# Side-chain swaps in a minibinder against UPF0250 protein PG1C_00135

The target was the bacterial UPF0250 protein PG1C_00135.

Target sequence: MDKPTLIDFPCDFPLKIMGAHADDFAQTIASVVIKHAPEFDAATMTMRPSRAGNYLALTCTVRATSQTQLDALYLELGAHPMVKVVL

Starting binder sequence: SVEEARELAAAARREAEAEGFTLVRETETVEEPGRLTPLLELLKPGTPPDEVLPFPISFRADSSYAGISPEDREFFKDAVREQIREQKRFAESQ

Predicted structure:
């Protein structure tokens, strides 16, 4: 029924967040990440636009300290109106 | 859209299998109107079949079909494939 997790916390966990182009997309998402992971350095976040420029993909690595923290971060990102995909 | 979320989940599944993960279970959660979250539970590469390691891959469904071109849909699928490869690297570091 319940499966063991093999994530050894703390760890450097990779995230990818995608949404429609907005000038403040990266800044807004970085603020959400910092809320859950206060040590996150927003300068390390990278951004890649789609060829037509309609969408952006953000890549960041966060210091994850627990499954509870990581779950809360995914929930807030996934519910965010600017975010279409988080993984 | 639900179709878009399932398309991305299918791309993630194919890439995970190509990278050596085994799909153990795929479920879908509806968390609010217009939001579908596929969850793929993966067995990491090289792990014995009797050891199950949940490796969730979560997507949010978007209600808009008409605004996403085939090129932009490929952008999303490419980003998903990228992230599967990142998750493999992360799994190997554990």
């Amino acid at each position: 029924m319940d499966k063991p997790t093999l994530i050894d916390f703390p760890c450097d966990f990779p995230l990818k967040i995608m949404g429609a182009h907005a000038d403040d997309f990266a800044q807004t998402i970085a603020s959400v990440v910092i809320k859950h992971a206060p040590e996150f350095d927003a300068a390390t976040m990278t951004m890649r636009p789609s060829r037509a420029g309609n969408y952006l993909a953000l890549t960041c690595t966060v210091r994850a300290t627990s499954q509870t923290q990581l779950d809360a971060l995914y929930l807030e990102l996934g519910a965010h109106p600017m975010v279409k995909v988080v993984l | 859209s639900v179709e878009e979320a399932r398309e991305l989940a299918a791309a993630a599944r194919r890439e995970a299998e190509a990278e050596g993960f085994t799909l153990v279970r795929e479920t879908e959660t509806v968390e609010e109107p217009g939001r579908l979250t596929p969850l793929l539970e993966l067995l990491k590469p090289g792990t014995p079949p009797d050891e199950v390691l949940p490796f969730p891959i979560s997507f949010r469904a978007d209600s808009s079909y008409a605004g996403i071109s085939p090129e932009d849909r490929e952008f999303f699928k490419d980003a998903v494939r990228e992230q599967i490869r990142e998750q493999k690297r992360f799994a190997e570091s554990q």

Every structure and binding outcome described here came from computation rather than from experiment.

## Trial 1: R60Q and F90L

The pair R60Q and F90L, compared with the starting binder, was predicted to enhance affinity for the target. On the binder's fourth strand, R60 had hydrogen-bonded to the backbone of target H80 and V83. Q60 instead paired backbone to backbone with target K84, as neighbouring strands do in a sheet. In the second helix, the smaller L90 kept target I7, C11 and F13 but gave up D12 and P14.

Either swap could have supplied the gain. Both were carried forward into the parent, the best design so far and the basis for each new trial.

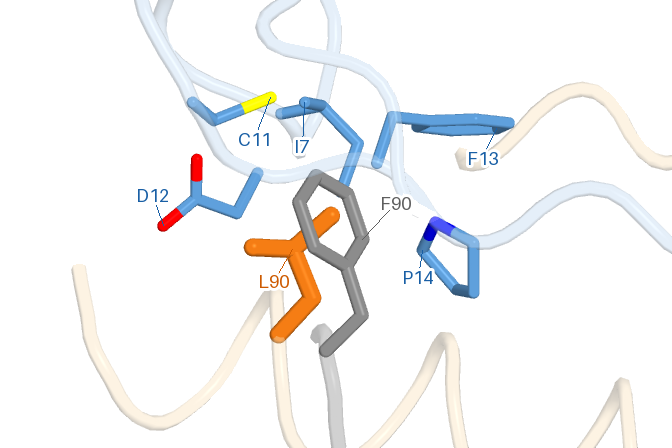
F90L beside target I7, C11, D12, F13 and P14, with the old side chain gray, the new one orange and target residues blue. Dashes in these pictures mark polar contacts in a single prediction; only those that persist from model to model count as bonds in the text.

## Trial 2: F75L and F76V

In comparison to the parent, the binder carrying F75L and F76V showed a predicted loss of affinity. In the second helix, L75 reached the same target residues as F75. F76, however, had spanned target M18, Y55, K84 and V85, and valine reached only M18. Uncovering this largely nonpolar patch was the likelier cost, and neither swap was kept.

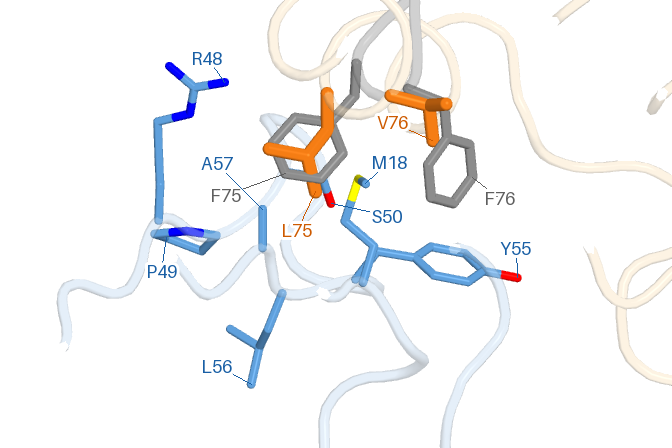
F75L and F76V with target M18, R48, P49, S50, Y55, L56 and A57.

## Trial 3: D50G and P56R

Relative to the parent, D50G and P56R made the modelled interaction neither appreciably stronger nor weaker. Glycine at loop position 50 largely let go of target P4. On the third strand, R56 stayed against target Y74 and added a salt bridge to target D71. The effects may have cancelled, or both may have been small. The parent was retained.

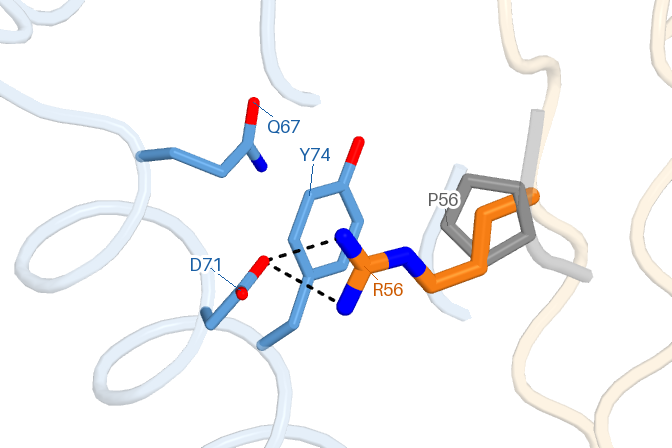
P56R with target Q67, D71 and Y74.

## Trial 4: E71D and L90V

With E71D and L90V, both in the second helix, the predicted association with the target deteriorated. Binder E71 had formed a salt bridge with target R51, which aspartate, one methylene shorter, only grazed. V90 kept target I7 and C11 but exchanged F13 for P14. Either shortening could have been responsible, and both were discarded.

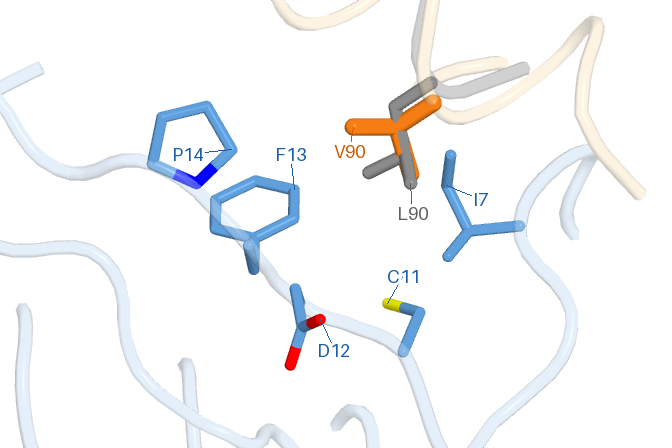
L90V with target I7, C11, D12, F13 and P14.

## Trial 5: P56Y and S58G

The P56Y and S58G variant was expected to bind far less tightly than the parent. Y56 kept the contact with target Y74 and hydrogen-bonded to target D71. On the fourth strand, S58 had paired its backbone with target V86, and G58 lost that bond. Glycine has the same backbone bonding groups, so its flexibility may have loosened the strand. The parent stood.

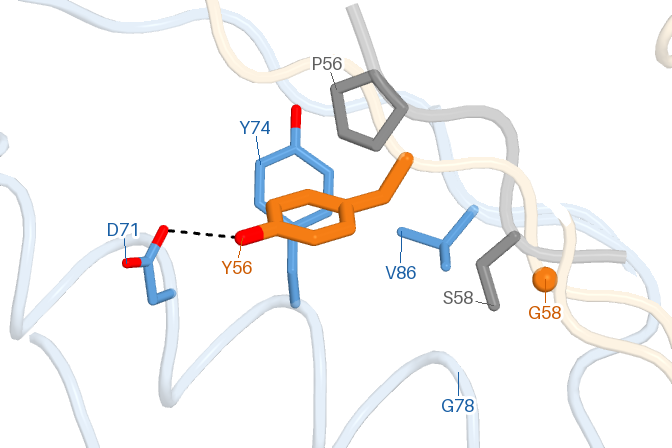
P56Y and S58G with target D71, Y74, G78 and V86.

## Trial 6: L53I and E71A

The pair L53I and E71A, compared with the parent, was predicted to reduce affinity. On the third strand, L53 had rested against target L6 and I7, whereas isoleucine, which branches nearer the backbone, only brushed L6. A71 could not form the salt bridge to target R51. As in trial 4, losing that bridge accompanied a setback, though again alongside lost nonpolar packing. Both swaps were dropped.

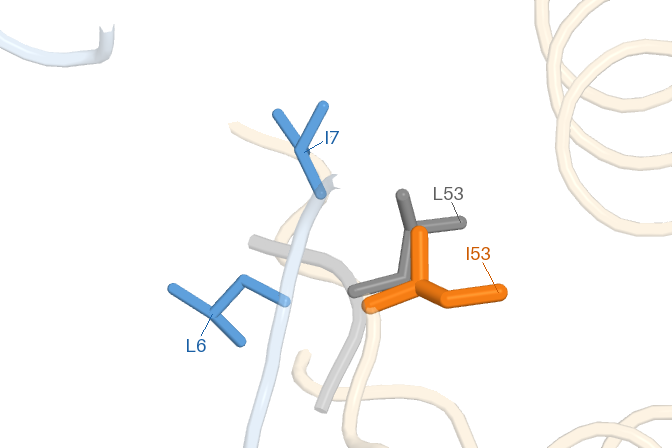
L53I with target L6 and I7.

## Trial 7: S58Q and D72E

In comparison to the parent, the binder carrying S58Q and D72E showed a large loss of computed affinity. In the second helix, E72 preserved the aspartate's hydrogen bonds to target S50 and N54 and its contact with Y55. Q58 lost the backbone pairing with target V86. Both a smaller and a larger residue had now broken that bond, suggesting that serine's size suited the strand junction. Neither swap was kept.

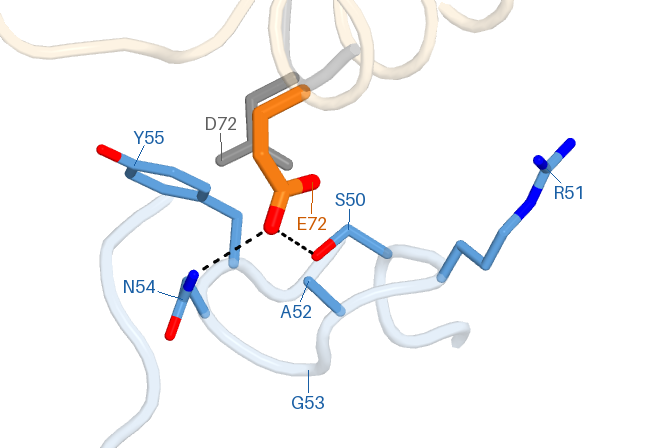
D72E with target S50, R51, A52, G53, N54 and Y55.

## Trial 8: F59V and Y65W

Relative to the parent, F59V and Y65W made the predicted interaction stronger. On the fourth strand, V59 mostly withdrew from target K84 and V85, which F59 had covered. Loop residue Y65 had made no consistent contact, but W65 settled on those same two residues. The smaller valine may have made room for the broad indole ring, a good partner for valine and the hydrocarbon stem of lysine. Binder L8 also reached target V85, and binder S64 hydrogen-bonded to target K84. The swaps, untested separately, entered the new parent together.

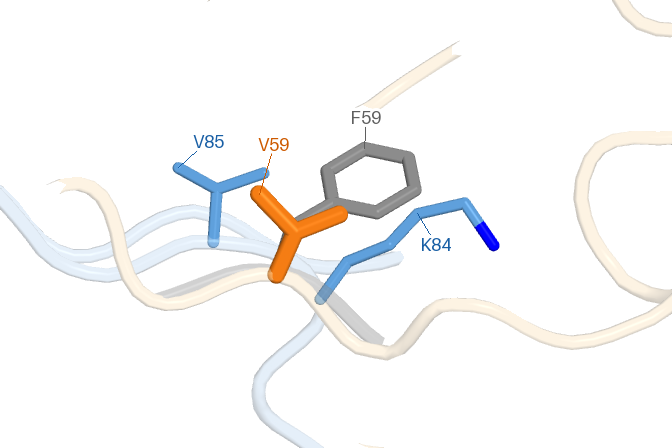
F59V with target K84 and V85.

## Trial 9: E86R and L90F

With E86R and L90F, the modelled association deteriorated from that of the new parent. In the second helix, R86 gave up the glutamate's salt bridge to target K16, while gaining hydrogen bonds to target T61 and the backbone of L15 and C60. F90 recovered target D12 and P14. The added contacts did not pay off, perhaps because a positive charge had replaced the lysine's acidic partner. The parent was unchanged.

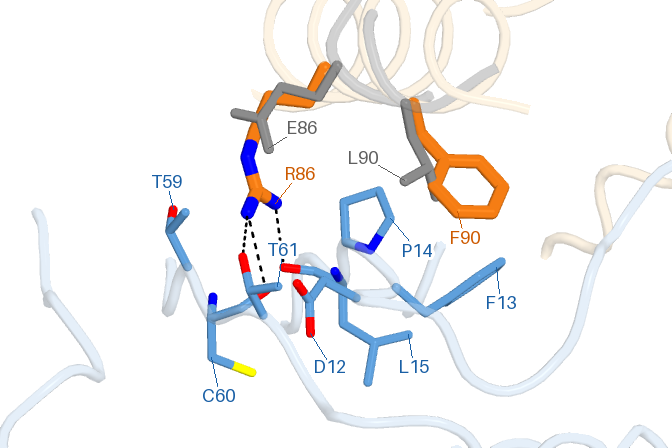
E86R and L90F with target D12, F13, P14, L15, T59, C60 and T61.

## Trial 10: P56K and L90F

The P56K and L90F variant was expected to bind less tightly than the parent, and was set aside. K56 added a salt bridge to target D71 and F90 added target P14, so the local contacts did not explain the result. Elsewhere, binder R35 lost its hold on target G78. All three comparisons of leucine with phenylalanine at position 90 had favored the leucine design, although each included another swap.

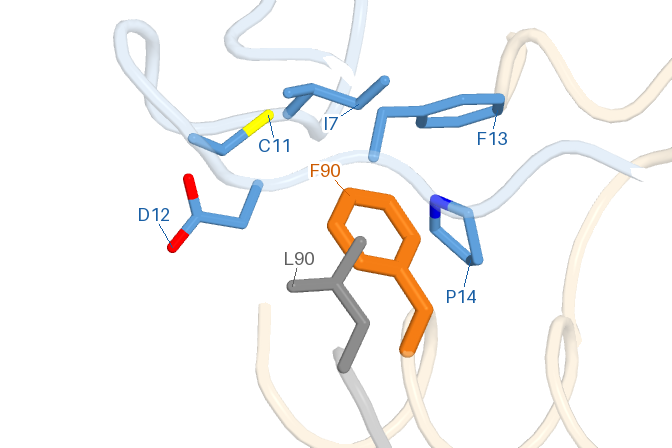
L90F with target I7, C11, D12, F13 and P14.

## Trial 11: F75W and V80T

The pair F75W and V80T, compared with the parent, was predicted to reduce affinity sharply. W75 retained the phenylalanine's contacts and extended to target M18. Further along the second helix, T80 still touched target L87, but brought a hydroxyl to a nonpolar contact. That mismatch, or crowding by tryptophan where binder F76 and A79 already met M18, could have been costly. Neither swap survived.

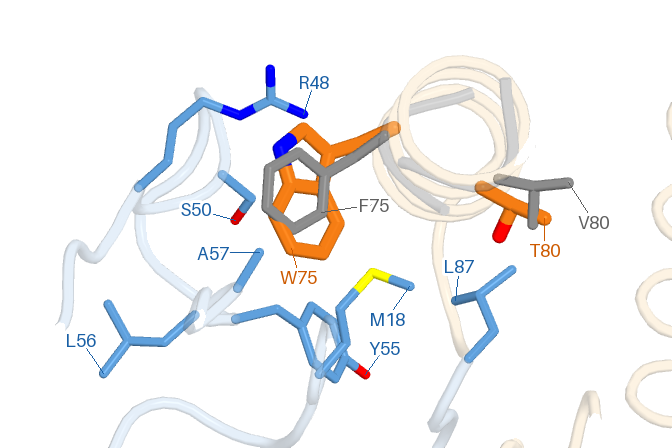
F75W and V80T with target M18, R48, S50, Y55, L56, A57 and L87.

## Trial 12: Q87I and Q94N

In comparison to the parent, the binder carrying Q87I and Q94N showed a loss of predicted affinity. I87, in the second helix, still lay against target F13, and the terminal N94 still bonded to the backbone of target D8. These unchanged contacts offered no explanation. Farther away, binder V52 lost its backbone bond to target L6, and binder S64 and W65 lost contacts with target K84. The parent was retained.

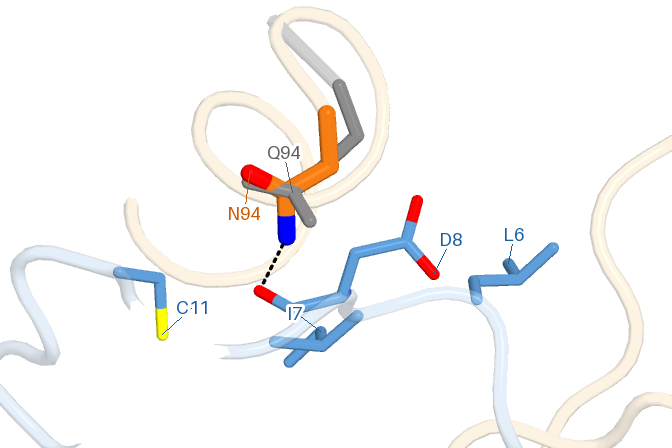
Q94N with target L6, I7, D8 and C11.

## Trial 13: W65F and F75W

Relative to the parent, W65F and F75W made the computed interaction much weaker. The smaller F65 kept target K84 but no longer covered V85. W75 again extended to target M18, and binder L8 again lost target V85. A second large loss with W75 suggested that its bulk disturbed the seating of the binder, though F65 may have contributed. Both swaps were discarded.

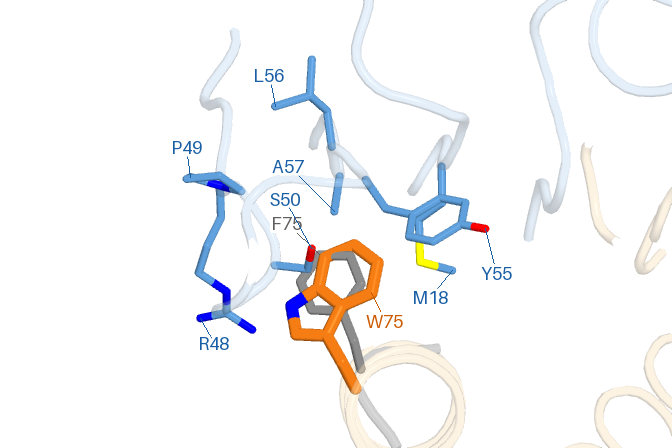
F75W with target M18, R48, P49, S50, Y55, L56 and A57.

## Trial 14: E51D and A79G

With E51D and A79G, the predicted association seemed to hold. Loop residue D51 kept target L6 and added T5. In the second helix, G79 lacked the methyl group that had rested on target M18 and made only glancing contacts. Both positions appeared tolerant, unless a gain at one hid a loss at the other. The parent stayed in place.

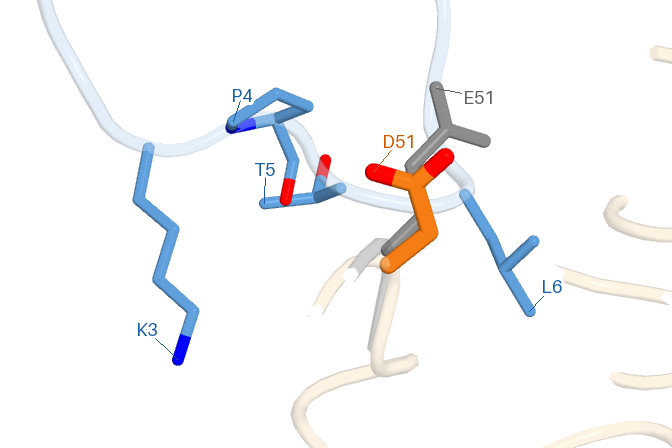
E51D with target K3, P4, T5 and L6.

## Trial 15: W65Q and Q83Y

The W65Q and Q83Y variant was expected to bind much less tightly than the parent. Q65 lost the tryptophan's packing against target K84 and V85. In the second helix, Q83 had hydrogen-bonded to the backbones of both target P14 and L87, a bridging role suited to an amide, whereas Y83 kept only the bond to P14. Either loss could have mattered, and neither swap was kept.

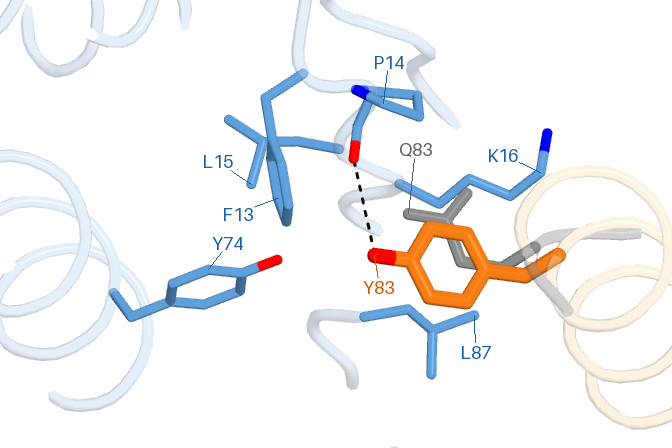
Q83Y with target F13, P14, L15, K16, Y74 and L87.

## Trial 16: V52L and F76L

The pair V52L and F76L, compared with the parent, was predicted to reduce affinity. Loop residue L52 lost the valine's backbone pairing with target L6. L76, like V76 earlier, held target M18 but missed Y55, K84 and V85, implying that spanning this patch took the reach of a ring as well as nonpolar character. Both swaps were dropped.

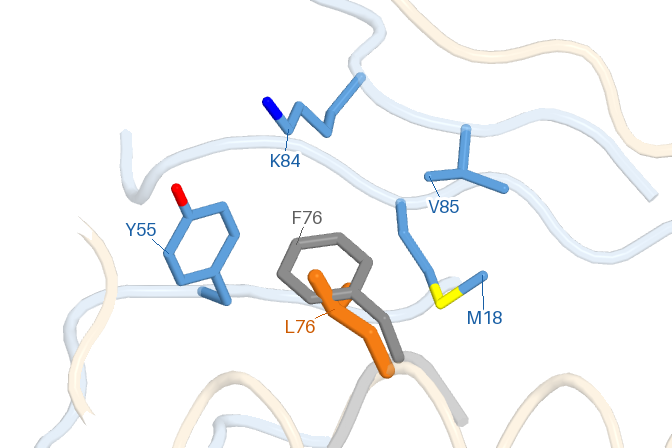
F76L with target M18, Y55, K84 and V85.

## The design with F59V, R60Q, Y65W and F90L

The best design was the parent established in trial 8, which was predicted to bind far better than the starting binder. Its interface was modelled with confidence.

Final binder sequence: SVEEARELAAAARREAEAEGFTLVRETETVEEPGRLTPLLELLKPGTPPDEVLPFPISVQADSSWAGISPEDREFFKDAVREQIREQKRLAESQ

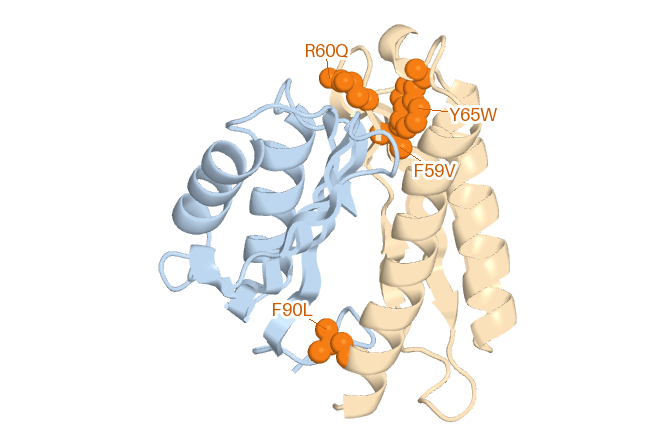
The whole final complex, with the target pale blue, the binder pale orange and the side chains changed by F59V, R60Q, Y65W and F90L as orange spheres.

## What the target wanted from a binder

The predictions favored backbone pairing at both ends of the target chain: binder S58 and Q60 with target V86 and K84, and binder V52 with target L6. Beside these bonds they favored nonpolar cover, with binder L53 on target L6 and I7, and a large aromatic W65, accompanied by the small V59, over target K84 and V85.

Along the binder's second helix, they favored phenylalanines at 75 and 76 around target Y55, a nonpolar V80 against target L87, and a medium-sized L90 against target I7, C11 and F13. The preferred polar groups were an amide at 83, bridging the target backbone, and glutamates at 71 and 86, which could pair with target R51 and K16.

The predictions disfavored designs with glycine or glutamine at binder position 58, smaller replacements for W65 or F76, tryptophan at 75, or arginine at 86. A new salt bridge from position 56 brought no net benefit in either trial that made one. Because the swaps always came in pairs, each single-position preference remained an inference.